The binder covered a patch of the putative response regulatory protein MT3230, from Actinomycetes, where a helix carrying two tryptophans and a leucine lay beside a rim of polar and charged residues. A script chose swaps in this 64-residue minibinder, applying each set to the running best. All structures and outcomes described here were predicted by computation, and none was checked in the laboratory.

Target sequence, possibly one domain of the protein: MTAAPHEAAPAPQKQETVSVLLYSDDYTTRDAVKVGVGRRASIDTPKIAWTDAATPAAVIELVENNAYDLLILDGEAAKHGGLGLCRTLKSEIYKCPPVMVLIARSQDAWLASWSEADAVVTYPLDPLELQESVADVLRARLVR

Starting binder: DIKKLPKIFDKMLEEIKERVEKGEKVTKEDFREMFEQNGLAEFLKDNPDQFESIWRFVEDDIIN

Modelled complex:
């Protein structure tokens, strides 16, 4: 066994990884989100470690057992869309992470507000809008 | 008023869930009447697109 050094060189700039949970019952929607956002939402935000979920039960279990920095929920998911799921998470999960909901139409904005979503992106999914929205949420969470 | 709608909506959702658990049918007309009974008739007239969005959510996520 060697003695641990007690002196360290100046620390390099740290790169952080953030954990993002992505829910949709449609894998093509999940792929479109990940492609649109990319490895980093912005140069000034950390790399993203993605976790996929295809059912609301999986989302709840994952959130109860893991720490995430952002939840992205598909409001168009069949049967149990992300708007109702967001409401459930915000009411039942202690210190629920930020939630972004994907919605089909601008008139769904009231439901997004009712769900307590922190951010909303409207279909069709524009990669630039996705990137900017994800980066904004991550900046707000990581700085304060 | 729009400020009261979230609380009223939560109440309506609980009522709908109870009806569905009993095997009762809840129609779009029933749901519209719930808005009227809760003092939201002008909201319906002024916000038809929002009502359709809310009903779609109820039909898809609460009833089905």
């Amino acid at each position: 066994m060697t003695a641990a050094p007690h002196e360290a060189a100046p620390a390099p700039q740290k790169q952080e990884t953030v954990s993002v949970l992505l829910y949709s019952d449609d894998y093509t929607t999940r792929d479109a989100v990940k492609v649109g956002v990319g490895r980093r939402a912005s140069i000034d935000t950390p790399k993203i470690a993605w976790t996929d979920a295809a059912t609301p039960a999986a989302v709840i279990e994952l959130v109860e057992n893991n720490a995430y920095d952002l939840l992205i929920l598909d409001g168009e998911a069949a049967k149990h869309g992300g708007l109702g799921l967001c409401r459930t998470l915000k009411s039942e999960i202690y210190k629920c992470p930020p939630v972004m909901v994907l919605i089909a139409r601008s008139q769904d904005a009231w439901l997004a507000s009712w769900s307590e979503a922190d951010a909303v992106v409207t279909y069709p999914l524009d990669p630039l809008e996705l990137q900017e929205s994800v980066a904004d949420v991550l900046r707000a969470r990581l700085v304060r | 008023d729009i400020k009261k709608l979230p609380k009223i909506f939560d109440k309506m959702l609980e009522e709908i869930k109870e009806r569905v658990e009993k095997g009762e049918k809840v129609t779009k007309e029933d749901f519209r009447e719930m808005f009227e009974q809760n003092g939201l008739a002008e909201f319906l007239k002024d916000n038809p697109d929002q009502f359709e969005s809310i009903w779609r959510f109820v039909e898809d996520d609460i009833i089905n």

Initially, the binder's first and fourth helices enclosed the target's Trp110, Leu111 and Trp114, while its Asp10 and Arg56 formed salt bridges with the target's Arg87 and Glu76. Throughout, residues numbered up to 64 belong to the binder, and higher numbers to the target.

## Round 1: positions 17 and 43

Lys17Arg + Phe43Asn outperformed the starting design in silico and became the running best. Position 17, in the first helix, made no lasting target contact with either residue, and Asn43, in the third, only grazed the target's Trp110. That tryptophan exchanged the binder's Leu5 and Pro6 for Phe35 and Leu44 as partners, while Phe9 left Leu111. The benefit may have been indirect, and neither swap was tried alone.

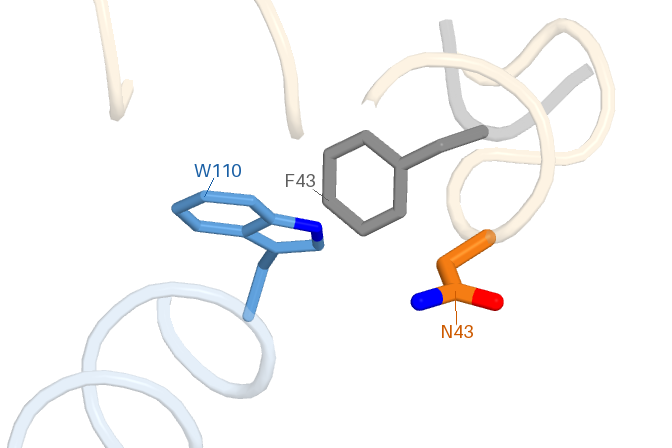
Phe43Asn near Trp110, with the old binder overlaid on the new pose, the old side chain gray, the new one orange and target residues blue. These views use one predicted model apiece and draw its polar contacts as dashes; a bond that most other predictions lack is treated as absent in the text.

## Round 2: position 6

Pro6Phe ranked far better and was kept. In the first helix, proline had only brushed the target's Arg87 and Trp114, whereas phenylalanine lay against Trp110, Ser113 and Trp114. Its broad ring probably covered exposed tryptophan surface, and removing proline may also have steadied the helix. Asn43 gained a hydrogen bond to Trp110 and Asp61 regained one to the Gly81 backbone, although Phe35 left Trp110.

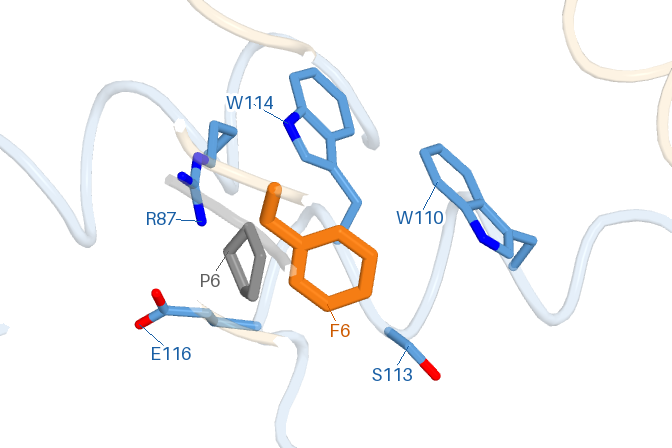
Pro6Phe among Arg87, Trp110, Ser113 and Trp114.

## Round 3: position 54

Ile54Gln ranked far worse and was set aside. Isoleucine, in the fourth helix, had rested against the target's Trp110 and Leu111, but the variant could not be placed reliably. In this background, a polar amide may have been a poor substitute for that hydrophobic contact.

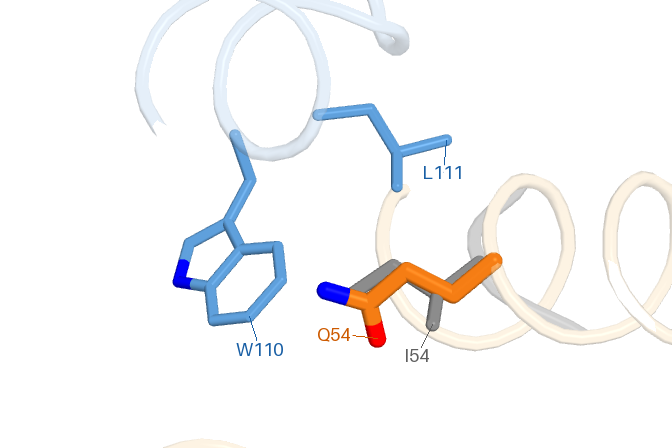
Ile54Gln beside Trp110 and Leu111, with the variant overlaid on the earlier pose.

## Round 4: positions 6, 9, 13 and 53

Phe6Trp + Phe9Leu + Leu13Phe + Ser53Arg underperformed heavily in silico, and its binding mode was uncertain. The first three swaps reshaped the hydrophobic face meeting the target's tryptophans. The fourth put a long cation where a small serine had touched Gln107 and hydrogen-bonded to Asp108. Crowding was plausible, but no single swap could be blamed.

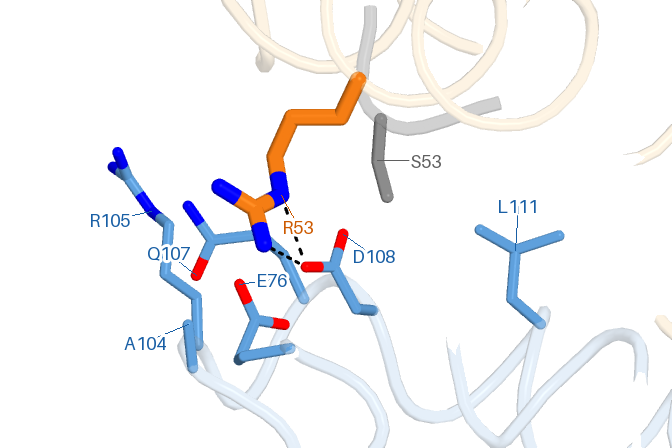
Ser53Arg near Glu76, Arg105, Gln107 and Asp108.

## Round 5: positions 6 and 60

With Phe6Glu + Asp60Asn, the design ranked far worse. Glu6 still met both target tryptophans and hydrogen-bonded to Ser113, while Asn60 bonded to the backbone of Lys79, which aspartate had scarcely reached. However, the binder shifted, separating Asn43 from Trp110 and Ser53 from Gln107. The new hydrogen bonds perhaps could not compensate for a charge replacing an aromatic ring.

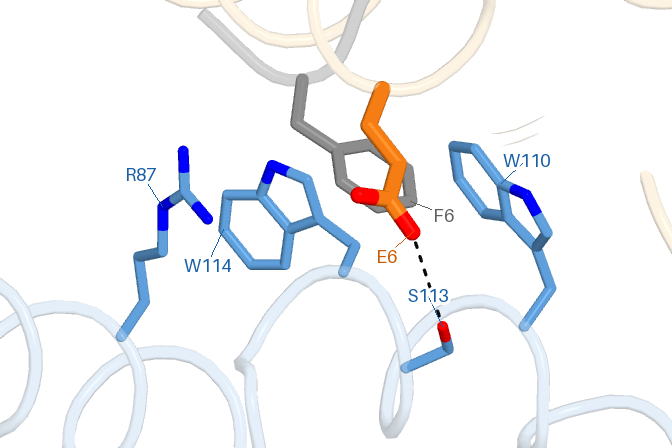
Phe6Glu beside Trp110, Ser113 and Trp114.

## Round 6: position 57

Phe57Leu alone underperformed by a wide margin in silico. This fourth-helix phenylalanine had spanned the target's Gly84, Leu111 and Trp114; leucine reached only Trp114, and the binder sat differently. Hydrophobicity was apparently insufficient without the ring's reach into the space beside the glycine.

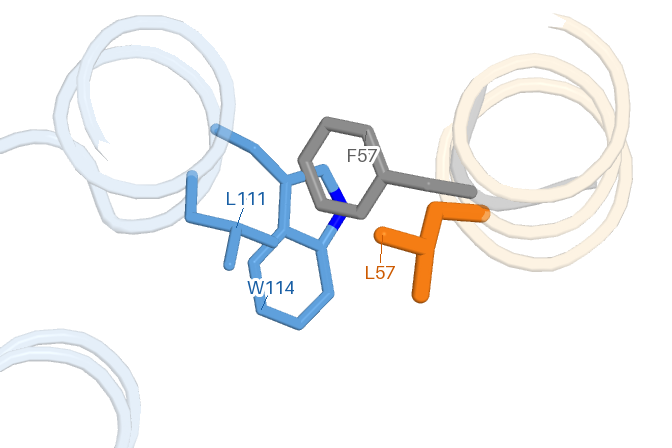
Phe57Leu near Leu111 and Trp114, with the old binder overlaid on the new pose.

## Round 7: positions 5, 7, 54 and 61

Leu5Glu + Lys7Arg + Ile54Gln + Asp61Glu ranked better, and all four swaps were carried forward. Glu5 hydrogen-bonded to the target's Trp110, where leucine had made no stable contact, while position 7 lost a faint contact with Arg87. The longer Glu61 kept the Gly81 backbone bond and also reached His80. Gln54 touched Trp110 but not Leu111, and Gln50 joined it at Trp110 as Asn43 and Leu44 withdrew.

Ile54Gln had fared badly alone, so its effect seemingly depended on the accompanying swaps, whose contributions could not be separated.

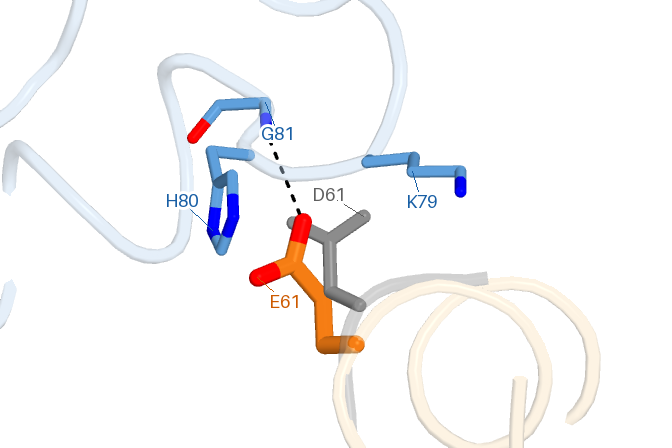
Asp61Glu beside Lys79, His80 and Gly81.

## Round 8: positions 10 and 49

The pair Asp10Arg + Asp49Tyr ranked far worse, with the binder in a different pose. Asp10 had formed a salt bridge with the target's Arg87 and a hydrogen bond to Trp114; arginine merely skimmed Ser113, Ala117 and Asp118. Tyr49 lost the contact with Gln107. Repulsion from Arg87 was a likely contributor, though the charge reversal was not isolated.

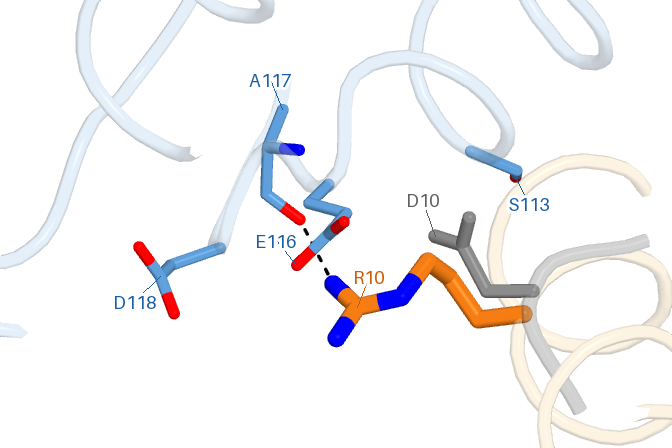
Asp10Arg near Ser113, Ala117 and Asp118, with the old binder overlaid on the new pose.

## Round 9: positions 9, 13, 54 and 61

Phe9Tyr + Leu13Met + Gln54Gly + Glu61Asp underperformed sharply in silico. Tyr9 and Met13 retained their predecessors' partners, but Gly54 lost the target's Trp110, Asp61 lost His80 and the Gly81 bond, and Ser53 left Gln107. The visible losses thus lay along the fourth helix, which glycine may also have loosened.

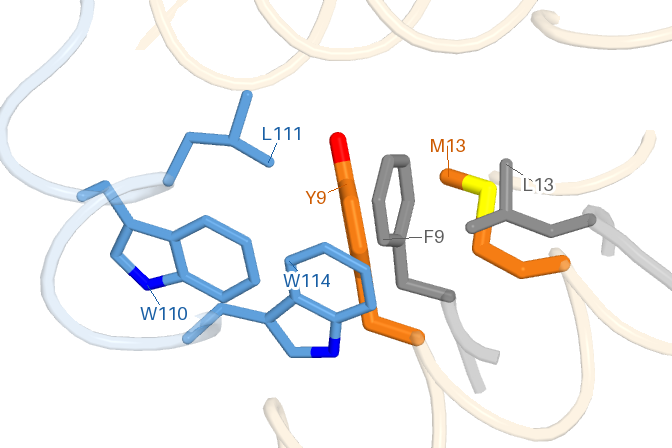
Phe9Tyr + Leu13Met against Trp110, Leu111 and Trp114.

## Round 10: positions 5, 9, 54 and 61

Glu5Asp + Phe9Met + Gln54Arg + Glu61Lys also ranked far worse. The shorter Asp5 lost its bond to the target's Trp110, and Met9 kept only a trace of the ring's contacts. Arg54 stayed on Trp110, while Lys61 traded His80 and Gly81 for Lys79 and the Ala77 backbone. Ser53 and Phe57 gained Trp110, but Phe6 lost it, Leu13 left Trp114 and Phe57 left Gly84, suggesting a disrupted hydrophobic cluster.

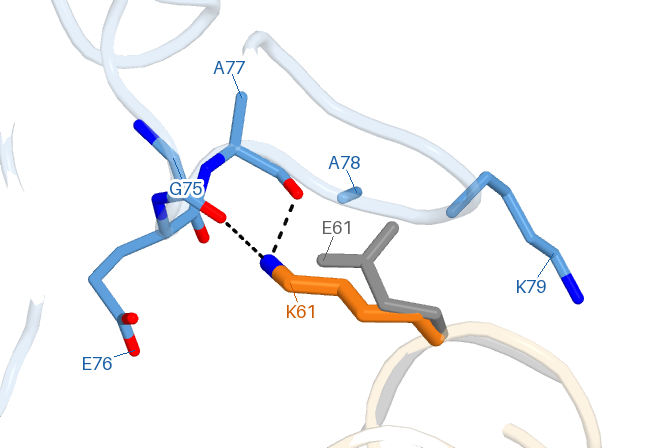
Glu61Lys near Ala77 and Lys79, with the old binder overlaid on the new pose.

## Round 11: positions 13, 54, 56 and 61

A large drop in rank followed Leu13Phe + Gln54Asn + Arg56Leu + Glu61Asp. Leu56 removed a like-charge approach to the target's Arg105, but also the salt bridge with Glu76. Asp61 held Gly81 without reaching His80. Phe13 and Asn54 kept their tryptophan contacts, yet the binder shifted and Phe9 lost Leu111 and Trp114. Either the missing salt bridge or added bulk at position 13 could have contributed.

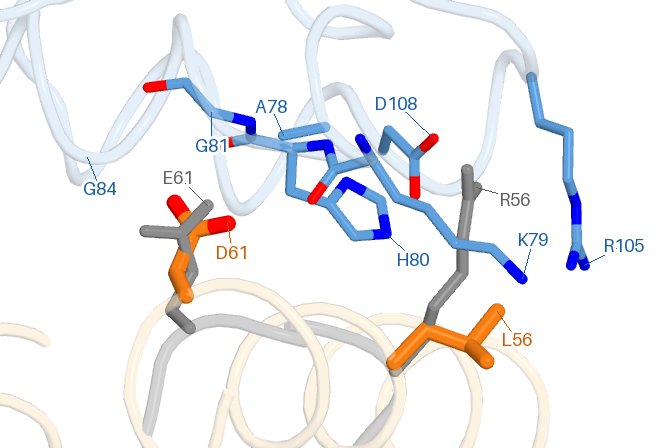
Arg56Leu + Glu61Asp near His80, Gly81 and Arg105.

## Round 12: position 4

Lys4Glu left the ranking essentially unchanged and was not adopted. Neither side chain, early in the first helix, engaged the target consistently, which probably explained why reversing the charge mattered so little.

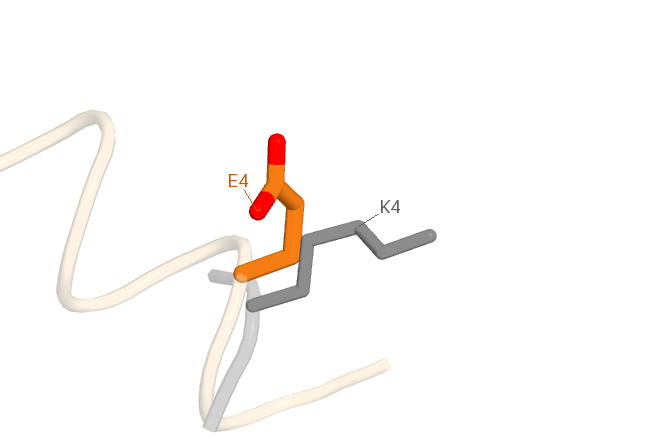
Lys4Glu, with no target residue close enough to draw.

## Round 13: positions 6, 9, 54 and 60

Phe6His + Phe9Val + Gln54Met + Asp60Val ranked far worse and yielded no dependable placement. Both first-helix phenylalanines had covered the target's tryptophans, so a more polar ring and a small branched side chain probably served less well. The effects of replacing Gln54, against Trp110, and Asp60, at the fringe of Lys79, remained unresolved.

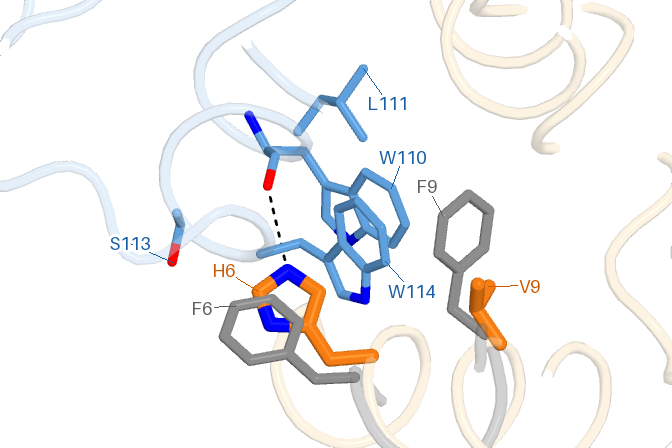
Phe6His + Phe9Val near Trp110, Leu111, Ser113 and Trp114.

## Round 14: position 54

Gln54Phe underperformed the running best in silico. Phenylalanine kept the target's Trp110 and added Leu111, while Phe57 gained Leu83. Gln50 moved from Trp110 to a hydrogen bond with the Gln107 backbone. These contacts did not readily explain the decline, although the ring may have been too bulky.

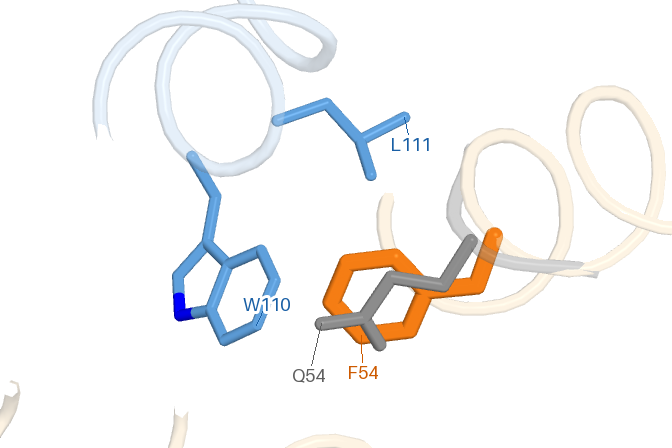
Gln54Phe against Trp110 and Leu111.

## Round 15: positions 10 and 61

For Asp10Leu + Glu61Lys, the ranking was far worse and the pose uncertain. The swaps removed two carboxylates, one held by the target's Arg87 and Trp114, the other by His80 and the Gly81 backbone. Neither leucine nor lysine can accept those hydrogen bonds through its side chain, so both swaps may have hurt.

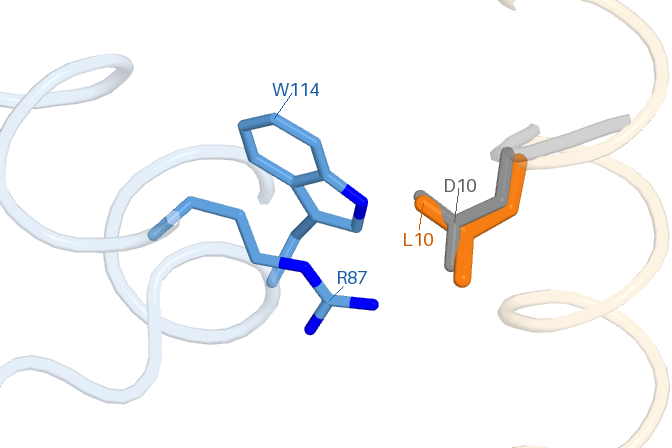
Asp10Leu near Arg87 and Trp114, with the variant overlaid on the earlier pose.

## Round 16: position 16

Ile16Val ranked about level with the running best, which stayed in place. This first-helix position had no persistent target contact before or after, consistent with tolerance of one fewer methyl group.

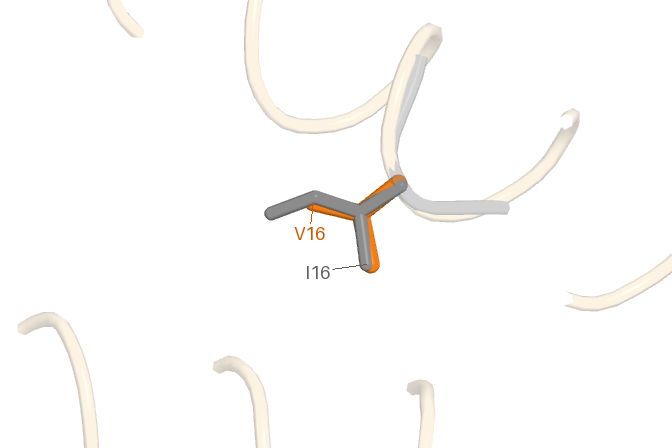
Ile16Val, with no target residue close enough to draw.

## The resulting design

The overall best was the design from round 7, carrying Leu5Glu + Pro6Phe + Lys7Arg + Lys17Arg + Phe43Asn + Ile54Gln + Asp61Glu. It ranked far better than the start, and its interface was predicted with confidence.

Final binder: DIKKEFRIFDKMLEEIRERVEKGEKVTKEDFREMFEQNGLAENLKDNPDQFESQWRFVEDEIIN

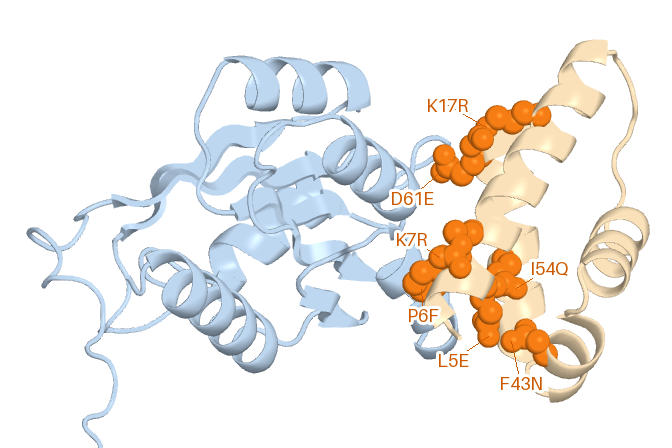
The whole final complex, with the target pale blue, the binder pale orange and side chains differing from the start as orange spheres.

The predictions favored aromatic cover for the target's Trp110, Leu111 and Trp114, supplied by the binder's Phe6, Phe9 and Phe57 and supported by Leu13. Single swaps backed phenylalanine at positions 6 and 57 most directly. Position 54 depended on context: glutamine ranked worse than isoleucine alone, yet belonged to the best combination, where it outperformed phenylalanine.

Around this core, the predictions favored Asp10 facing Arg87 and Trp114, Arg56 facing Glu76, a small Ser53 beside Gln107 and Asp108, and glutamates at positions 5 and 61 reaching Trp110 and the His80–Gly81 loop. Those preferences were less certain, since they rested on combined swaps. The changes to avoid, on this modelled evidence, were shrinking or charging the central phenylalanines and removing or reversing the paired charges at the rim.